Interviewer: Which surface of the target does this minibinder cover?

Designer: A helical patch and neighbouring strands and loops on a gammaproteobacterial enzyme resembling the ribosomal protein S18 acetylase RimI. All structures and binding effects here are computed and would need checking by experiment.

Interviewer: The target sequence is MEVQLVKAISEDFEFAYSAKKDALGPHIISKWGWDEEYQREVHFLRWKEKPWFLIVHNGEKVGTVSLLKQDDGALRFGEFYIFSAYRRRGIGSFVLRRVLSEADSLGQNVVLEYLKWNPVGELYRRNGFKVVAENDIHYFMERAKNF

The starting binder, our first baseline, is ETIEERLLKAIIRHAQRGGYEITNESVRPQLIDEETVEIKDFDNLLEFFIYLGVNPYVEEDILFKIAKSDSGESVEFLINSKRYRIVRFDTPLQ

The two are predicted to dock like this:
């Protein structure tokens, strides 16, 4: 499977917003509704706070991920959105496993959060993530390094 | 205008579009730590959310819980596995 992570540039802002809306939108709608003004402000904040990568599969942009090395040495995995047209092809699992393999080679724990009603949690559990904290709407998970 | 101010304005307008009558100044939240019973009062929603320092979707969730409650009512929420309660106090008429 040919998959590349390409550092996002300023022109990718709208693509990333569209990927987020496609992947996360149903879960936001089910809870609060998708408000364009609010969601764009959140996207703008997240765009500035952390590095974004495009997921490129066979030359096509199919999604995003953010990989941030925290001050404590852990890797924060987030903004993981794959367009619905490209899901169920193993792309998400492939990206996650590649990130985890690279994190292991660097001795990094990997941390993430996800909305409690998002079924993506099963993918994370299958890949060794365990819940370490929660709030009303998120689970926070950590995957310990394998060394 | 700070990013925190823009986010709060946007989420308040989202709640208003949902039919809730709420503004930054209309509510004076009281935060209660359910484990320590410490109480902290805030003059408005902006001071409260800056103090909490939570991610935007947690802010959205808490704002809607507050918006759905009445003055004098409390709402519960969980942050980082710790329980909190907010008592909603509406700003008195002048």
């Amino acid at each position: 499977m040919e998959v590349q992570l390409v550092k996002a540039i300023s022109e990718d802002f709208e693509f990333a917003y569209s990927a987020k809306k496609d992947a996360l939108g149903p879960h936001i709608i089910s809870k609060w509704g998708w408000d364009e003004e609010y969601q764009r402000e959140v996207h703008f904040l997240r765009w500035k706070e952390k590095p974004w990568f495009l997921i490129v599969h066979n030359g096509e942009k199919v999604g995003t991920v953010s990989l941030l090395k925290q001050d404590d040495g852990a890797l924060r995995f987030g903004e993981f959105y794959i367009f619905s047209a490209y899901r169920r092809r193993g792309i998400g699992s492939f990206v996650l496993r590649r990130v985890l393999s690279e994190a292991d080679s660097l001795g990094q724990n990997v941390v993430l959060e996800y909305l409690k009603w998002n079924p993506v949690g099963e993918l994370y559990r299958r890949n060794g993530f365990k819940v370490v904290a929660e709030n009303d709407i998120h689970y926070f998970m950590e995957r310990a390094k394998n060394f | 205008e700070t990013i925190e101010e823009r986010l709060l304005k946007a989420i308040i307008r989202h709640a208003q579009r949902g039919g809730y009558e709420i503004t930054n100044e209309s509510v004076r939240p009281q935060l209660i730590d359910e484990e320590t019973v410490e109480i902290k009062d805030f003059d408005n929603l902006l001071e409260f959310f800056i103090y909490l320092g939570v991610n935007p979707y947690v802010e959205e969730d808490i704002l809607f819980k507050i918006a759905k409650s009445d003055s004098g009512e409390s709402v519960e929420f969980l942050i980082n596995s710790k329980r909190y309660r907010i008592v909603r106090f509406d700003t008195p008429l002048q």

How do they meet?

Designer: The binder's first and third helices cover target Trp32 and Tyr38, while its third strand and the following loop pair with the target backbone at Glu134 and Asp136.

Interviewer: On the binder, what about valine in place of Asn55 and lysine in place of Ser81?

Designer: Asn55 hydrogen-bonds to target Glu113, Ser81 to target Glu134's backbone. Predicted affinity is far lower. No reliable bound arrangement emerges, and neither mutation can be blamed alone.

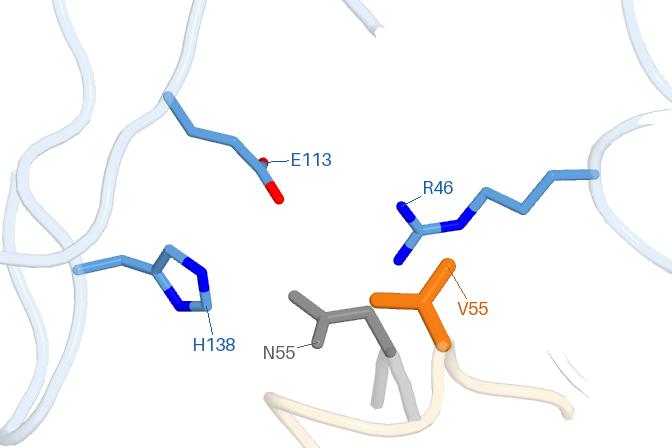
Valine in place of Asn55 near target Arg46, Glu113 and His138, with the old side chain gray, the new orange and target residues blue. Here and below, any dashes link polar atoms that lie close in one sampled model; a bond that most other predictions lack is treated as absent in the text.

Interviewer: Threonine in place of Ile79?

Designer: Ile79 only grazes target Glu134 and Asn135. The mutant is predicted to bind more weakly. Threonine grazes the same pair, so local contacts don't explain it, though binder Arg6 loses its salt bridge to target Glu41.

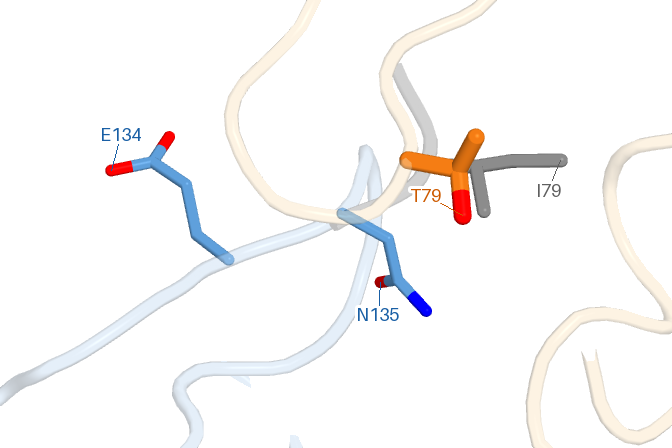
Threonine in place of Ile79, near target Glu134 and Asn135.

Interviewer: Asparagine in place of Phe77?

Designer: Phe77 hardly reaches target Asp136. Predicted affinity is much lower, with no dependable placement of the binder. Perhaps the ring supports the binder's own fold.

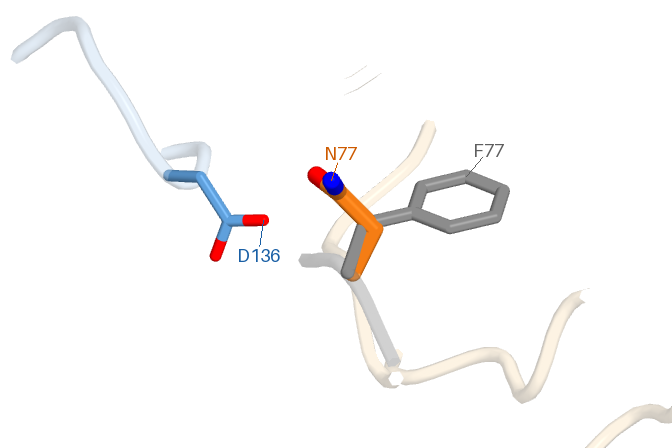
Asparagine in place of Phe77, overlaid on the baseline pose near target Asp136.

Interviewer: What does leucine in place of Asn80 do?

Designer: Asn80 pairs backbone to backbone with target Glu134. Predicted affinity is about unchanged. Leucine keeps that bond, which needs no particular side chain, and adds a backbone bond to target Asn135 and packing against target Phe140, without evident benefit.

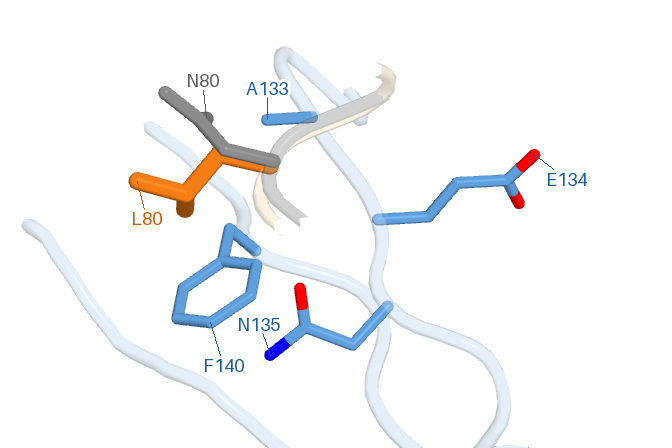
Leucine in place of Asn80, near target Glu134, Asn135 and Phe140.

Interviewer: Tyrosine in place of Ala10, with asparagine in place of His14?

Designer: Ala10 sits against target Glu37 and Tyr38; His14 touches target Trp32 and Asp35, bonding to the former's backbone. This mutant is predicted to bind far more weakly, and its position is uncertain. Crowding by tyrosine or loss of histidine's contacts could be responsible.

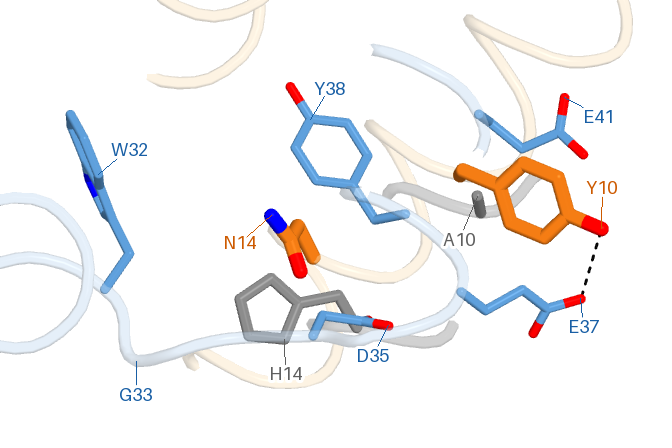
Tyrosine in place of Ala10 and asparagine in place of His14, near target Trp32, Glu37 and Tyr38.

Interviewer: Leucine in place of Glu60?

Designer: Glu60, on the third helix, lies against target Trp32 and Tyr38. Predicted affinity is higher, and this becomes the baseline. Leucine touches the same rings, probably sparing the cost of stripping water from a charged group.

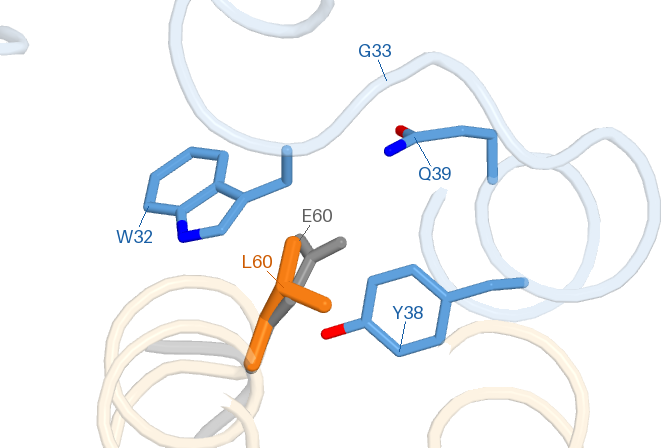
Leucine in place of Glu60, near target Trp32 and Tyr38.

Interviewer: Glutamate in place of Asp61, plus alanine in place of Ser81?

Designer: Asp61 contacts target Trp32 and Ile137, near negatively charged Asp136; Ser81 bonds to target Glu134. Predicted affinity holds level. Glutamate adds a salt bridge to target Lys31, and alanine keeps the backbone pairing, suggesting serine's hydroxyl is dispensable.

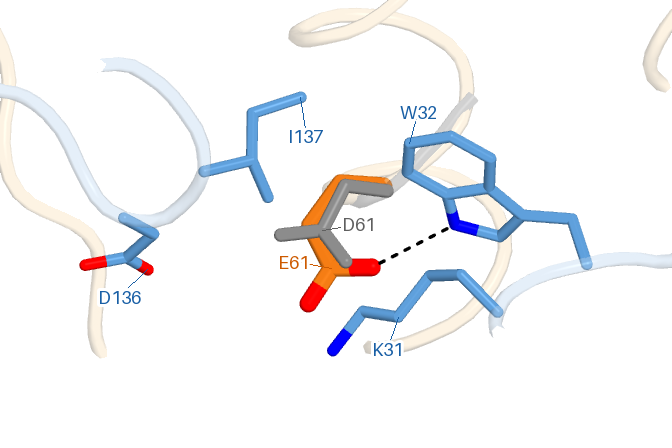
Glutamate in place of Asp61, near target Lys31, Trp32 and Asp136.

Interviewer: How about methionine in place of Tyr57?

Designer: Tyr57 hydrogen-bonds to target Lys20 and Gln39 and nestles among Leu24, Ile28 and Tyr38. The mutant is predicted to bind about as tightly. Methionine loses those bonds but reaches target Trp32, Leu115, Ile137 and His138, so new packing may compensate.

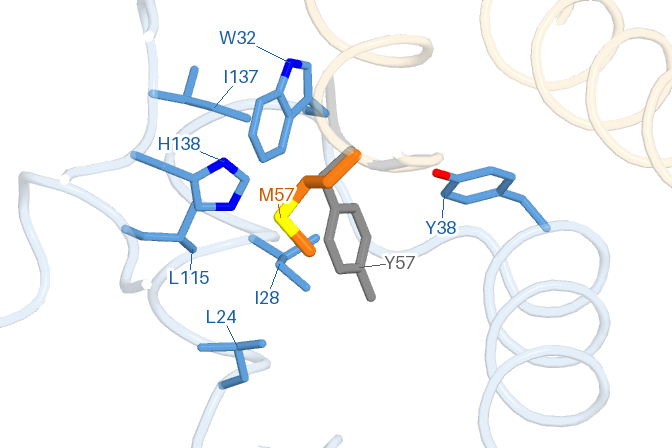
Methionine in place of Tyr57, near target Ile28, Trp32, Leu115 and Ile137.

Interviewer: Tyrosine in place of Asn55 and histidine in place of Glu76?

Designer: Asn55 bonds to target Glu113, while Glu76 brushes target Asp136. Predicted affinity is similar. Tyrosine swaps the bond for contact with target Phe140, possibly an even trade, and histidine stays peripheral.

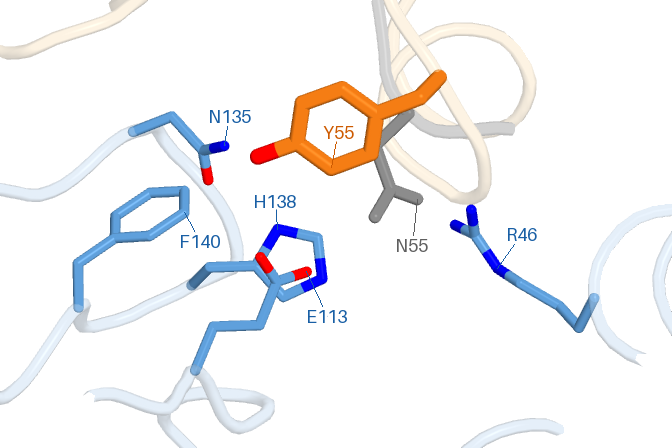
Tyrosine in place of Asn55, near target Glu113 and Phe140.

Interviewer: Aspartate in place of Ala10, with methionine in place of Phe64?

Designer: Ala10 meets target Glu37 and Tyr38, and Phe64 covers target Trp32. Predicted affinity is far lower, with no trustworthy complex. Aspartate may repel Glu37, or methionine may cover Trp32 poorly.

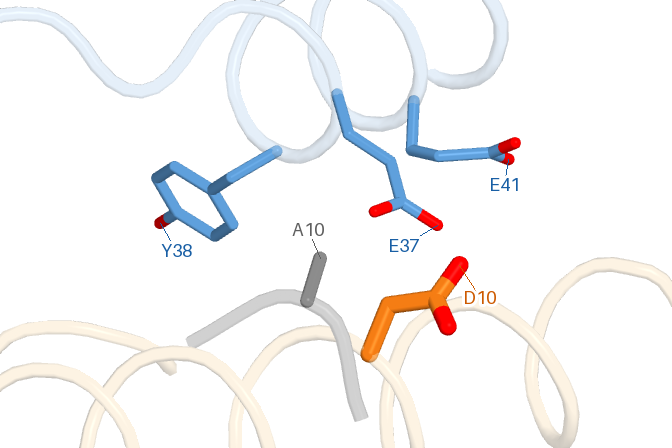
Aspartate in place of Ala10, near target Glu37, Tyr38 and Glu41.

Interviewer: Glutamate in place of Asp61 by itself?

Designer: Asp61 hydrogen-bonds to target Trp32 and touches Ile137. There is little change in predicted affinity. Glutamate keeps both contacts and bridges to target Lys31, but remains near target Asp136, whose repulsion may limit any gain.

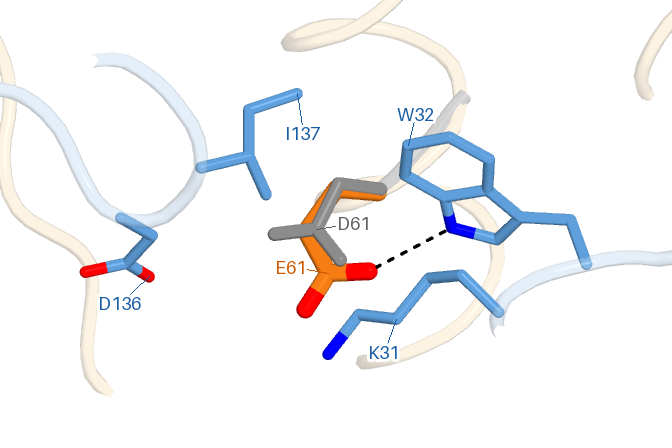
Glutamate in place of Asp61, near target Lys31, Trp32, Asp136 and Ile137.

Interviewer: Aspartate in place of Ile3 and alanine in place of Ile11?

Designer: Both are on the first helix, where Ile3 skims target Glu41 and Leu45, and Ile11 rests on target Tyr38. The mutant is predicted to bind more tightly and becomes the baseline. Aspartate packs against Leu45 and forms a salt bridge with target Lys48, while alanine still touches Tyr38. The charge pair or a roomier fit could help, but neither mutation is isolated.

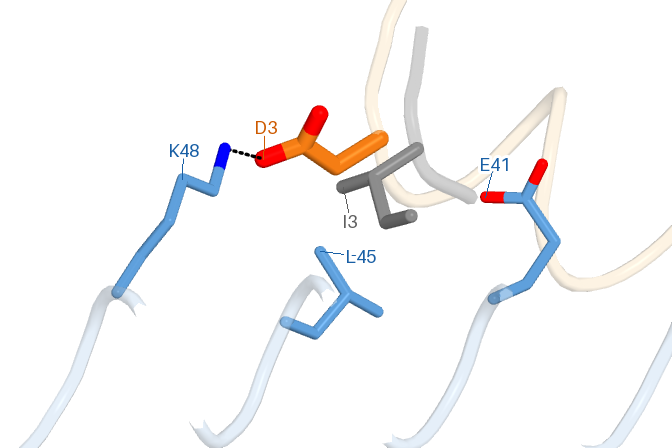
Aspartate in place of Ile3, near target Glu41, Leu45 and Lys48.

Interviewer: Histidine in place of Ile79, plus tyrosine in place of Ser81?

Designer: Ile79 grazes target Glu134 and Asn135; Ser81 bonds to Glu134's backbone. Predicted affinity scarcely moves. Histidine makes no lasting contact, while tyrosine bonds to the backbone of target Val132 and Ala133, perhaps replacing serine's contribution.

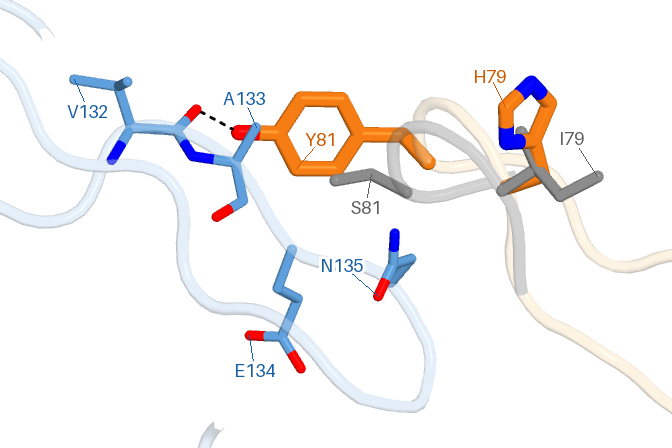
Tyrosine in place of Ser81 and histidine in place of Ile79, near target Val132 through Asn135.

Interviewer: Lysine in place of Gly18 and serine in place of Asn55?

Designer: Gly18 has no consistent target contact; Asn55 now bonds to target Arg46 and Glu113. Predicted affinity is comparable. Lysine brushes target Trp32 and serine loses both bonds, suggesting they contribute little.

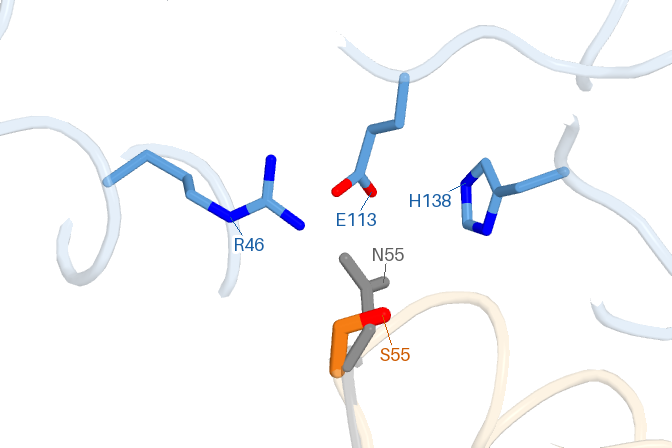
Serine in place of Asn55, near target Arg46, Glu113 and His138.

Interviewer: And tryptophan in place of Leu60?

Designer: Leu60 sits against target Trp32 and Tyr38. Predicted affinity is lower. Tryptophan additionally reaches target Ile28, but binder His14 loses its bonds to the backbone of target Trp32 and Gly33. The larger ring probably crowds that site.

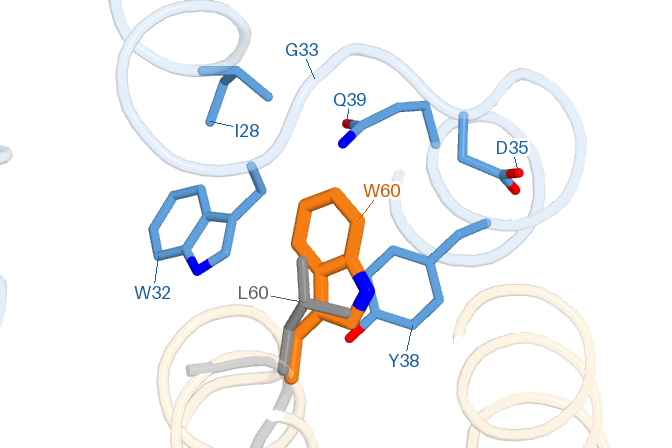
Tryptophan in place of Leu60, near target Ile28, Trp32, Gly33 and Tyr38.

Interviewer: Serine in place of Asn55 alone?

Designer: From its loop, Asn55 bonds to target Arg46 and Glu113. The mutant is predicted to bind about equally well. Serine scarcely reaches either, and water may satisfy those groups just as well.

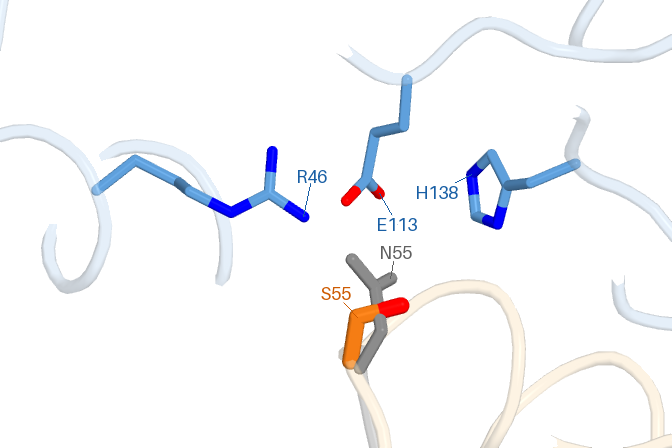
Serine in place of Asn55, beside target Arg46 and Glu113.

Interviewer: Glycine in place of Val37, together with serine in place of Asn55?

Designer: Val37, on the binder's second strand, has no regular target partner; Asn55 makes those same two bonds. Predicted affinity stays level. Glycine gains no contact, and serine again sits loosely.

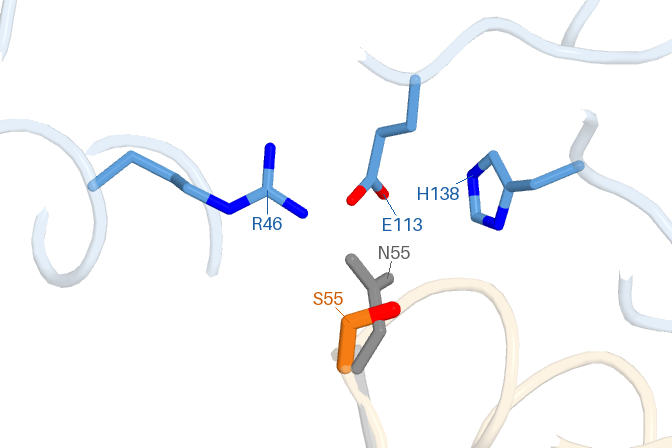
Serine in place of Asn55, with target Arg46, Glu113 and His138.

Interviewer: Lysine in place of Gly18 alone?

Designer: Gly18, on the first helix, makes no persistent target contact. Predicted affinity is essentially unchanged. Lysine just skims target Trp32, probably too lightly to matter.

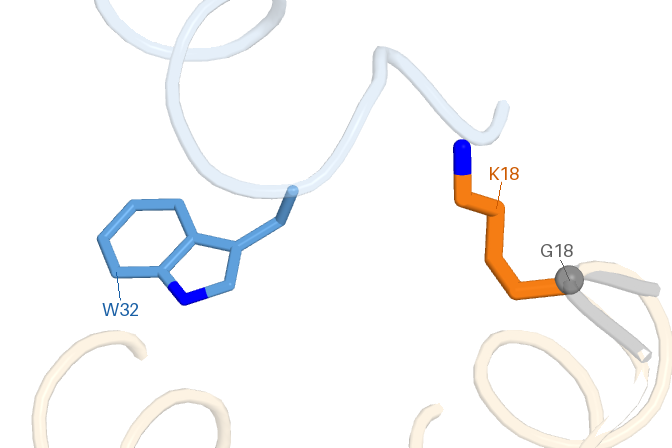
Lysine in place of Gly18, near target Trp32.

Interviewer: Which design ranks highest overall?

Designer: The one with aspartate in place of Ile3, alanine in place of Ile11 and leucine in place of Glu60. Its predicted affinity is far higher than the starting binder's, and its interface is confidently modelled.

Its sequence is ETDEERLLKAAIRHAQRGGYEITNESVRPQLIDEETVEIKDFDNLLEFFIYLGVNPYVELDILFKIAKSDSGESVEFLINSKRYRIVRFDTPLQ

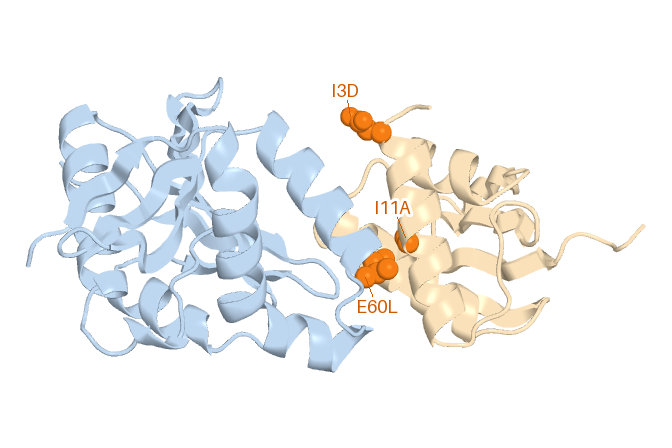
The final complex, target pale blue and binder pale orange, with side chains that differ from the start as orange spheres.

Interviewer: So what does this target want from a binder?

Designer: The predictions favor nonpolar cover over target Trp32 and Tyr38, with leucine at binder position 60 preferred to glutamate or bulky tryptophan. Binder His14, Phe64 and either tyrosine or methionine at 57 surround that patch. Along the first helix they favor Asp3 and Ala11 together, with Ala10 kept small and arginines facing target Asp35, Glu37 and Glu41. Binder Leu78 and Ser81 supply backbone pairing, while positions 18, 55, 61 and 80 tolerate some change.

They favor keeping binder Phe77 and avoiding threonine at 79, although both positions hardly meet the target. Bulk or negative charge at binder position 10 looks risky, as does valine at 55 with lysine at 81, but that evidence comes only from double mutants.